Researcher: The target is the protein component of ribonuclease P from Myxococcia: MSAGFDKSRRILRRDEFLTTQKSGRRLHAPHLVVIVRERGDGDPPRLGLVTSKKTGNAVRRNRIRRVLREVFRLHPELFPLGCEVVIIARESCPALAFTEACAEIRAAFARRRGGDRTPRASAPSNPPGPGGAAT

The starting binder is a nanobody: QVQLQESGGGLVQAGGSLRLSCAASGSTENINQMGWYRQAPGKEREFVAGIDWAGNTKYADSVKGRFTISRDNDTVYLQMNSLKPEDTAVYYCAAYVWDFRGGLTWKSYWGQGTQVTVSS

Computed backbone of the complex, before any changes:
């Protein structure tokens, strides 16, 4: 169905992939490198995955890619709006479980906020506890 | 499958405020993200603000601190404060539905647009 230049794609084409690797900001996690490039719009995030032959054999690389694609499919909210994201599995990357991959990605993006030169007009404060009844 | 109804546009003096609403109907349970774009005459459409189903937000630099996006179920609001003549545009609501079969695309749905005019 979708062929050619389909901007609704969730998966990066090769040229988009290479541009993101060249100009994106690198976020480091124990087993992954997460590269983020802002597109300048608010469209949904897109994903590219890298596993080198040094990470493992084809079966292992495919398993890592499958886990990372599943994180993207089930938890797109971990990925910032309007961004192209490339995730590189390090040579040391084990057969990551789904929950470990989620945790590493979530932590990498949390550190992005701490490492960004964003003005600190409002200092971090204790969030108000959830008050009252249910939510 | 998703229909979007925008409201709240109009004419306002510079420095004033408006609140846009966008109500989604139809197969709304699969919406992952909604947002606002705008297009001024002779210019390209540009992103204004976005919100995902988990409440994460993003704003264009030109509107940060002045505009606030929020979501209540299937309705998204854009509170626009300290309006400037440069904010004059047709504002379009967008909704994005992820294709969970295969996970390779999303579908976007758009409203008809609502005119915002800021006089100086």
């Amino acid at each position: 169905m979708s062929a050619g230049f389909d901007k609704s794609r969730r998966i990066l084409r090769r040229d988009e992939f290479l541009t993101t690797q060249k100009s994106g900001r690198r976020l480091h996690a124990p087993h992954l490198v997460v590269i983020v490039r802002e597109r300048g719009d608010g469209d949904p995030p897109r994903l590219g995955l890298v596993t080198s032959k040094k990470t493992g054999n084809a079966v292992r690389r495919n398993r890592i890619r499958r886990v990372l694609r599943e994180v993207f499919r089930l938890h797109p909210e971990l990925f910032p709006l309007g961004c192209e994201v490339v995730i590189i599995a390090r040579e040391s990357c084990p057969a990551l479980a789904f929950t470990e991959a989620c945790a590493e990605i979530r932590a990498a993006f949390a550190r992005r906020r701490g490492g960004d030169r964003t003005p600190r007009a409002s200092a971090p404060s204790n969030p108000p506890g959830p008050g009252g009844a249910a939510t | 499958q998703v229909q979007l109804q925008e409201s709240g546009g109009g004419l306002v003096q510079a420095g004033g405020s408006l609140r846009l609403s966008c109500a989604a109907s139809g197969s709304t349970e699969n919406i992952n993200q909604m947002g606002w774009y705008r297009q001024a005459p002779g210019k390209e459409r540009e992103f204004v603000a976005g919100i995902d189903w988990a409440g994460n937000t993003k704003y264009a630099d030109s509107v940060k601190g002045r505009f606030t996006i929020s979501r209540d179920n299937d309705t998204v609001y854009l509170q626009m404060n300290s309006l400037k003549p440069e904010d004059t545009a047709v504002y379009y609501c967008a909704a994005y539905v992820w294709d969970f079969r295969g996970g390779l695309t999303w579908k976007s749905y758009w409203g008809q647009g609502t005119q915002v005019t800021v006089s100086s």

How does it sit?

Modeller: Every structure here is a prediction, and every outcome is computed from those structures rather than measured. Numbering runs sequentially along each chain, not by an antibody scheme.

The binder's Q33, Y37, F47 and Y96 gather around the target's D41–P44 loop. In CDR2, A54 and N56 meet target E77, and K58 forms a salt bridge with target E38. CDR3 reaches target F72, R73 and P76, and runs along the target's N-terminal stretch, K7 to I11.

Researcher: What do Q33Y, I51M and G103L do together?

Modeller: Binder Q33, in CDR1, hydrogen-bonds to the backbone of target G42 and rests against P44 and L81. I51 grazes target L81, and G103's backbone bonds to target R10. The variant underperforms badly in silico, with no reliable placement. Losing the glutamine's bond or crowding the glycine site could be responsible, but the mutations can't be separated.

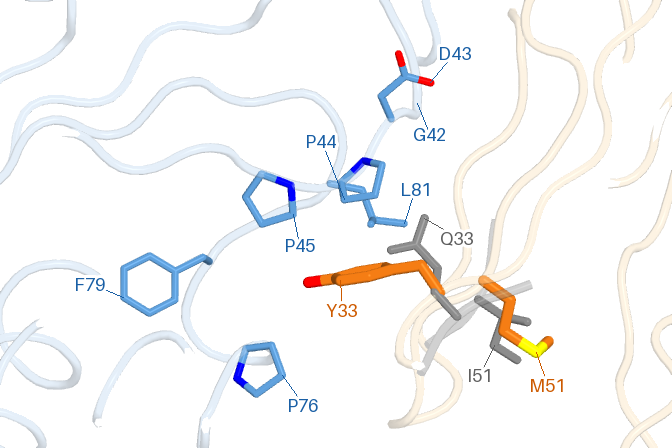
Q33Y and I51M near target G42, P44 and L81, with old side chains gray, new ones orange and target residues blue. In every panel, a dashed line is a polar contact in that particular model; only those that persist from model to model count as bonds in the text.

Researcher: And N56K alone?

Modeller: Binder N56 hydrogen-bonds to the backbone of target E77. Predicted affinity is much lower, and no credible complex emerges. A long, charged lysine probably can't reproduce the short amide's bond, even beside an acidic residue.

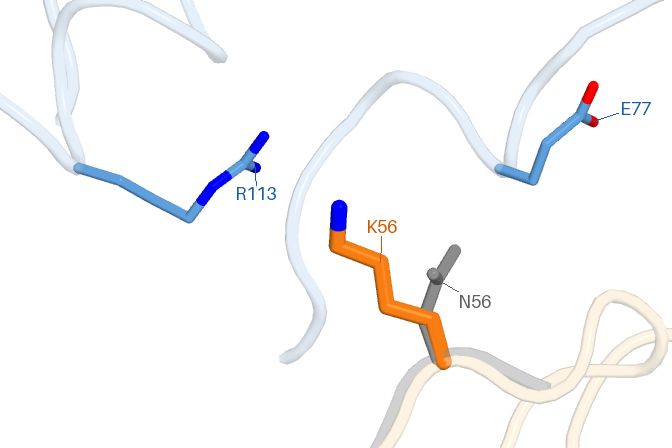
N56K laid onto the earlier pose, with target E77 and R113.

Researcher: How about A54F, D99Y and F100L?

Modeller: Binder A54 lies against target E77. In CDR3, D99 brushes target R10 and F100 leans on R73. The modelled interaction gets far weaker, leaving the binding mode uncertain. A phenyl ring may not fit where alanine sat, though any of these mutations could contribute.

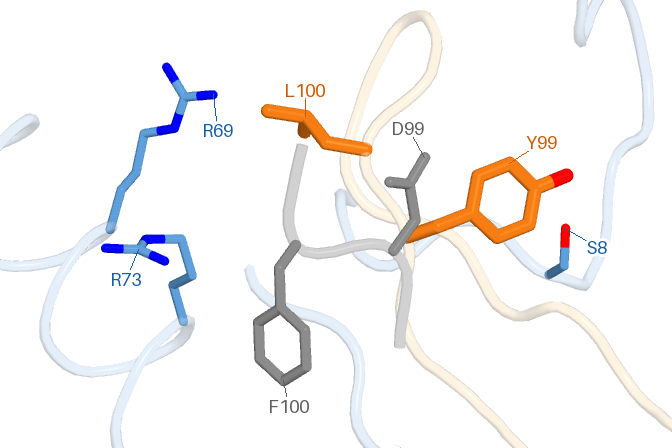
F100L and D99Y laid onto the earlier pose, with target S8, R69 and R73.

Researcher: What happens with D52N?

Modeller: Binder D52, in CDR2, only skims target E77 and L81. This variant outperforms the start in silico and becomes the template, the design that further mutations build on. The binder adjusts its position, and N52 hydrogen-bonds to the E77 backbone, a role N56 gives up. Asparagine likely helps by offering a hydrogen-bond donor and removing a negative charge beside a glutamate.

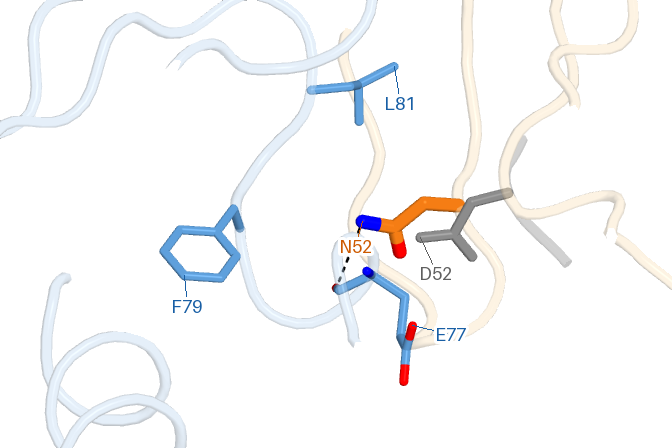
D52N with target E77, F79 and L81.

Researcher: From there, what about N52Y, A54V and D99S?

Modeller: Binder N52 holds that backbone bond, A54 also contacts target E77, and D99 is at the fringe of target R10. Predicted affinity falls sharply, and the binder finds no dependable position. I suspect that larger side chains at 52 and 54 disrupt the close fit around E77.

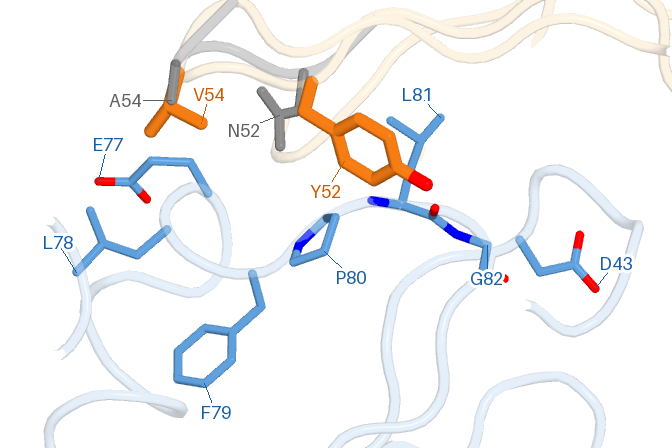
N52Y and A54V laid onto the earlier pose, with target E77, F79 and L81.

Researcher: Suppose the mutations are N52S, N56S and R101D.

Modeller: Beside the bonding N52, binder N56 now just grazes target P80 and L81, while R101 brushes target R73. The variant heavily underperforms the template in silico, with no trustworthy pose. Serine may be too short to replace the amide at 52, although the charge reversal at 101 could also matter.

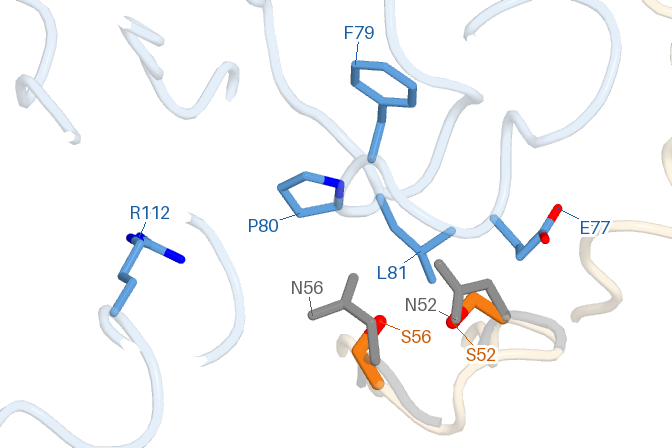
N52S and N56S with target E77, P80 and L81.

Researcher: What does Y96W do?

Modeller: Binder Y96, at the base of CDR3, sits against target P44. The modelled interaction gets weaker. Tryptophan touches both D43 and P44, but the binder moves, perhaps to accommodate the larger ring.

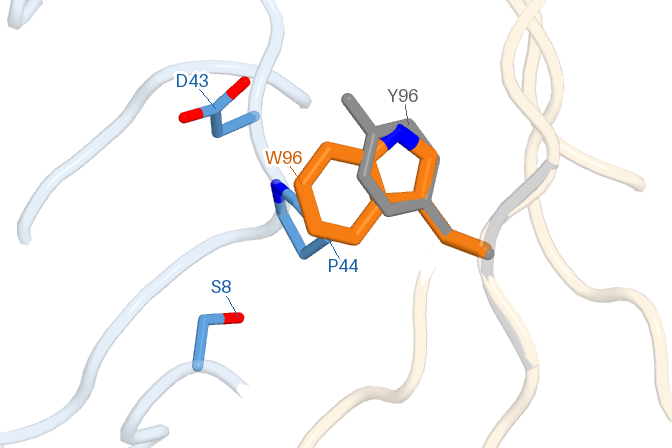
Y96W with target D43 and P44, the old binder laid onto the new pose.

Researcher: And N56D, K58Q and F100A?

Modeller: Binder N56 is peripheral. K58 pairs with target E38 and lies along D41 and L81, and F100's backbone bonds to target R73. Predicted affinity is lower. In a different pose, D56 contacts target P80 and forms a salt bridge with R112, Q58 merely rests on E38, and A100 grazes L74. The new ion pair apparently doesn't make up for what is lost.

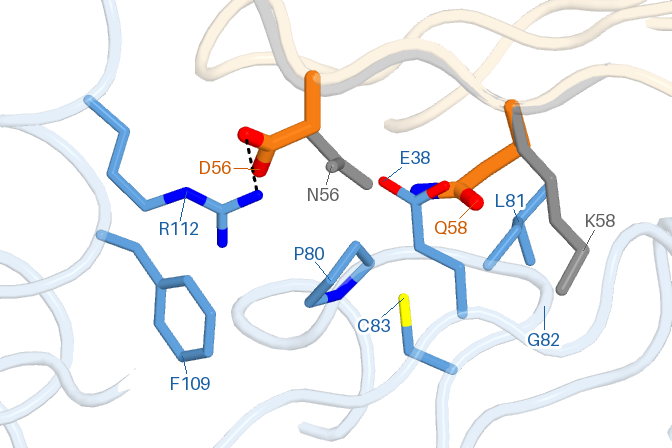
K58Q and N56D with target E38, P80 and R112, the old binder laid onto the new pose.

Researcher: How do G50D, R101Q and L104D fare?

Modeller: Binder G50 and R101 lightly touch target L81 and R73, respectively. L104 makes a backbone-to-backbone bond with target R10 and nestles against I11. The modelled interaction is much weaker, and no convincing arrangement appears. Putting carboxylates beside the hydrophobic L81 and I11 is one plausible cost.

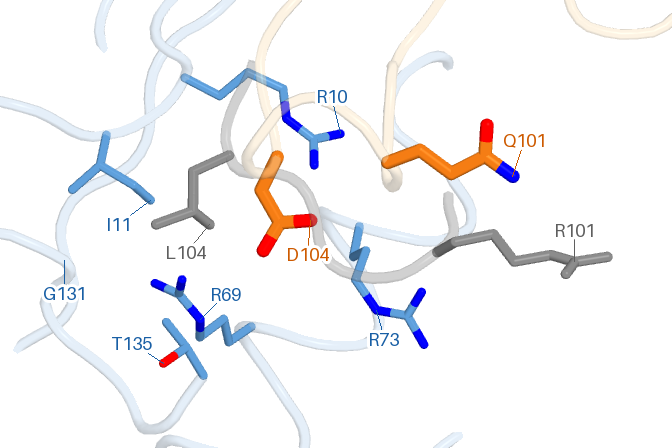
L104D and R101Q laid onto the earlier pose, with target R10, I11 and R73.

Researcher: What about N52D, F100L and L104E?

Modeller: These change the binder residues bonded to the target's E77, R73 and R10, in that order. The variant underperforms by a wide margin in silico. As the binder resettles, D52 touches target L81 without the E77 bond, and L100 contacts R73 without its backbone bond. E104 keeps the R10 bond and adds a salt bridge, but leaves I11. Binder W106 trades target R10 for P45. Undoing D52N probably explains part of the drop.

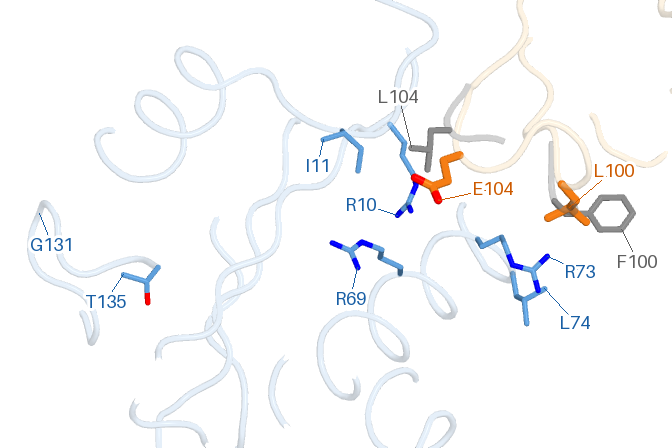
L104E and F100L with target R10, I11 and R73.

Researcher: And K58Y by itself?

Modeller: Binder K58 supplies the salt bridge to target E38 and contacts D41 and L81. Predicted affinity is far lower, with no reliable docking. This acidic patch seems to want a positive charge, which neither tyrosine nor the earlier glutamine provides.

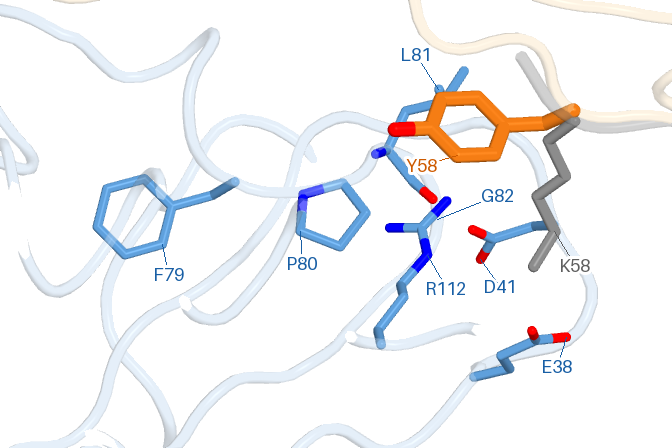
K58Y laid onto the earlier pose, with target E38, D41 and L81.

Researcher: What comes of W98L, G103F and L104N?

Modeller: All are in CDR3. W98 spans target R10, P44, P45, F72 and P76, G103 has no lasting contact in this template, and L104 holds target R10 and I11. The modelled interaction gets stronger, and this becomes the template.

The loop takes a new grip. L98 lies against target F72, R73 and P76, and F103 against L47, R69 and F72. N104 meets target R46 and L47, bonding to the L47 backbone. Binder W106 leaves R10 for F72 and P45, with a bond to the P45 backbone. The smaller residue at 98 may make room for aromatic rings around F72, but the credit belongs to the set.

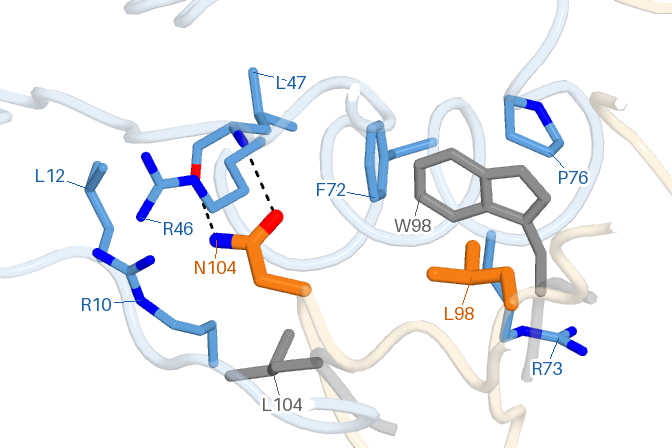
L104N and W98L with target R46, L47, F72 and P76, the old binder laid onto the new pose.

Researcher: How does that template respond to N32M, Q33T and S108Q?

Modeller: Binder N32 rests on target P76, Q33 still bonds to the target's G42 backbone, and S108 skims target G4. The variant underperforms severely in silico, and its placement is unresolved. Threonine may fall short of G42. Both variants replacing Q33 fare poorly, though neither isolates it.

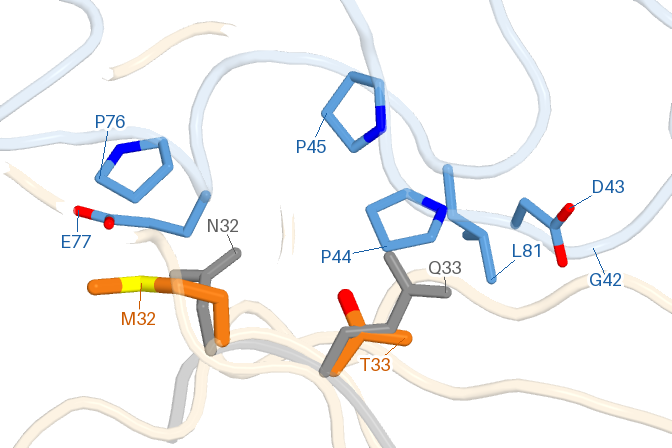
Q33T and N32M laid onto the earlier pose, with target G42, P44 and P76.

Researcher: And N32F, W53S and T105S?

Modeller: Binder N32 contacts target P76, while W53 only brushes target E77, and T105 target R9 and R10. Predicted affinity is about the same, so the template stays. F32 covers target P44 and P76, and both serines remain marginal. Binder N52 and K58 pick up contacts, but L98 loses target F72 and R73, and W106 its P45 bond. Gains and losses may cancel.

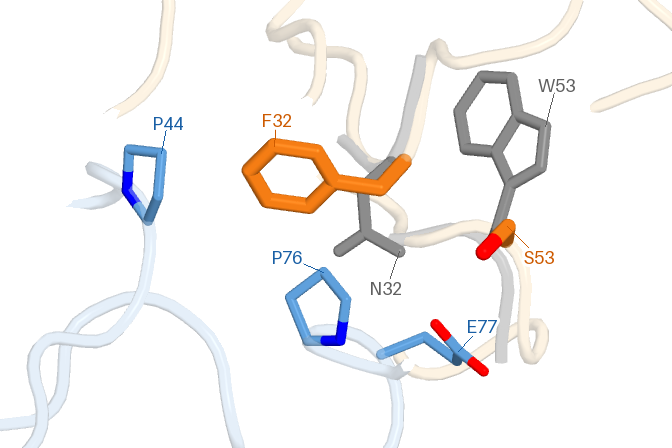
N32F and W53S with target P44, P76 and E77.

Researcher: What about N56M, Y96W and L98I?

Modeller: Binder N56 grazes target E77, P80 and L81, Y96 sits on target P44, and L98 on F72, R73 and P76. The modelled interaction weakens. M56 settles against target E77 and P80, and W96 against R9 and P44. However, I98 misses P76, and binder F103 loses target L47. Y96W is unfavorable alone, so it may contribute here too.

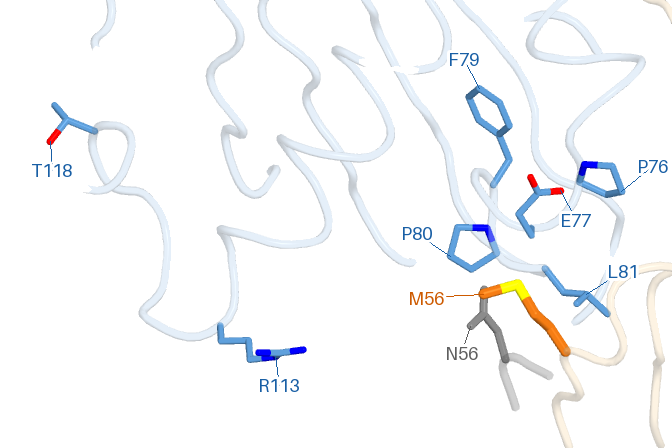
N56M with target E77, P80 and L81.

Researcher: What do F100P, G102V and T105N do?

Modeller: Binder F100 leans on target R73, G102 has no persistent partner, and T105 skims target R9 and R10. This variant outperforms the template in silico and replaces it. The pose adjusts, P100 only grazes R73, and neither V102 nor N105 holds a contact. The contacts don't explain the gain. Adding proline and removing glycine might stiffen CDR3 in a useful shape.

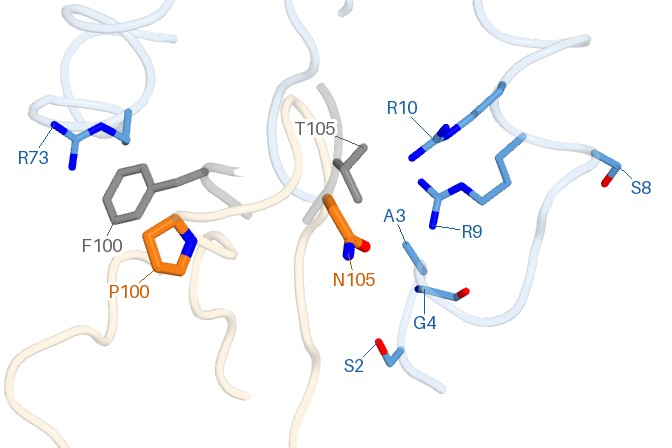
T105N and F100P with target R9, R10 and R73.

Researcher: And Y96F, L98I and F103V?

Modeller: Binder Y96 contacts target P44, while L98 and F103 flank target F72. Predicted affinity is lower. F96 touches target D43 and P44, and V103 keeps L47, R69 and F72, but I98 retains only a glancing contact with P44. Binder N32 leaves target P76, W106 loses its P45 bond, and the E77 bond passes from N52 to N56. Isoleucine's branching near the backbone may suit position 98 poorly, though it never appears alone.

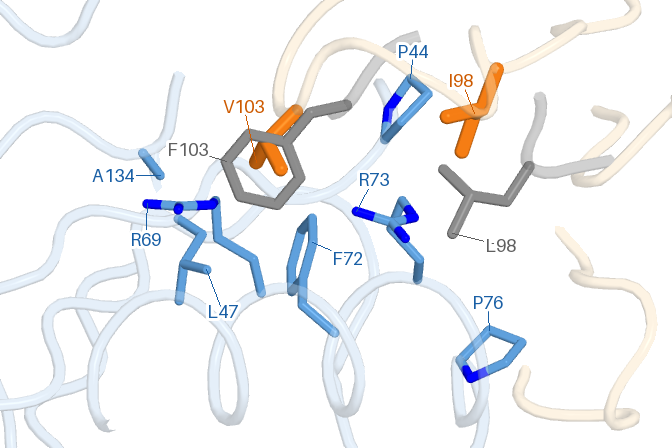
F103V and L98I with target L47, R69, F72 and P76.

Researcher: What does W53M change?

Modeller: Binder W53 is at the edge of target E77. The modelled interaction is essentially unchanged, and the template stays. M53 lies against E77, and binder N104 gains contact with target R10. Together with the serine variant, this suggests that position 53 is tolerant.

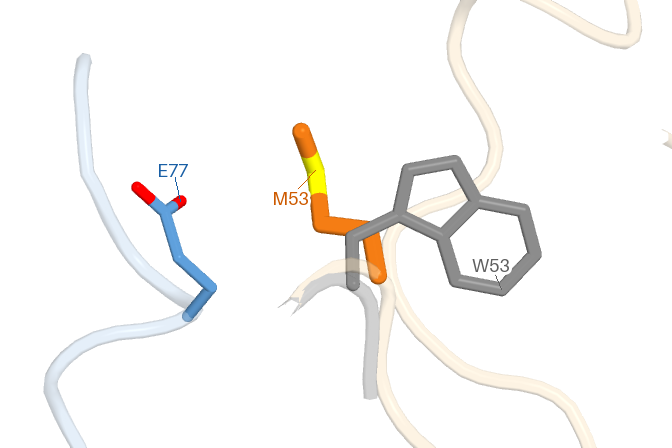
W53M with target E77.

Researcher: Which design is best overall?

Modeller: The one carrying D52N, W98L, F100P, G102V, G103F, L104N and T105N. Its predicted affinity is far higher than the start's, and its interface is confidently modelled: QVQLQESGGGLVQAGGSLRLSCAASGSTENINQMGWYRQAPGKEREFVAGINWAGNTKYADSVKGRFTISRDNDTVYLQMNSLKPEDTAVYYCAAYVLDPRVFNNWKSYWGQGTQVTVSS

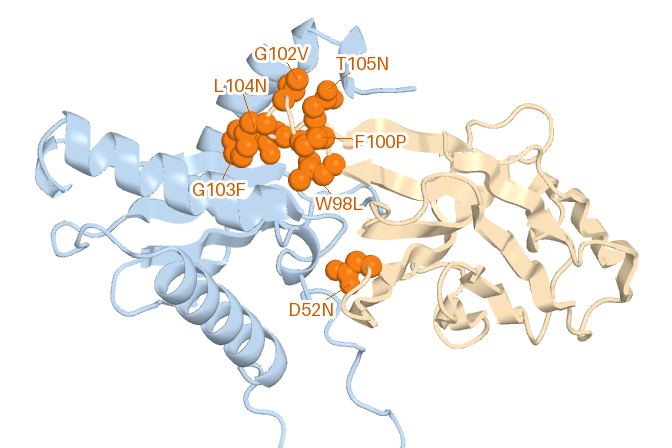
The final complex, with the target pale blue, the binder pale orange and side chains that differ from the start as orange spheres.

Researcher: So what does this target want from a binder?

Modeller: The predictions favor a neutral amide at binder position 52 for the target's E77 backbone, and lysine at 58 for target E38. Around the target's D41–P44 loop, they favor keeping the binder's Q33, Y37, F47 and Y96. In CDR3, they favor hydrophobic L98, F103 and W106 around target F72, with N104 and W106 bonding to the target backbone at L47 and P45. P100, V102 and N105 are favored as a group, possibly for loop shape.

They argue against acidic or bulky residues at 52, losing the charge at 58, tryptophan at 96 and, on the starting design, lysine at 56. Larger residues at 54, isoleucine at 98 and acids at 104 look unfavorable too, though only in combinations. An added contact or salt bridge is no guarantee of higher predicted affinity when existing backbone bonds are lost.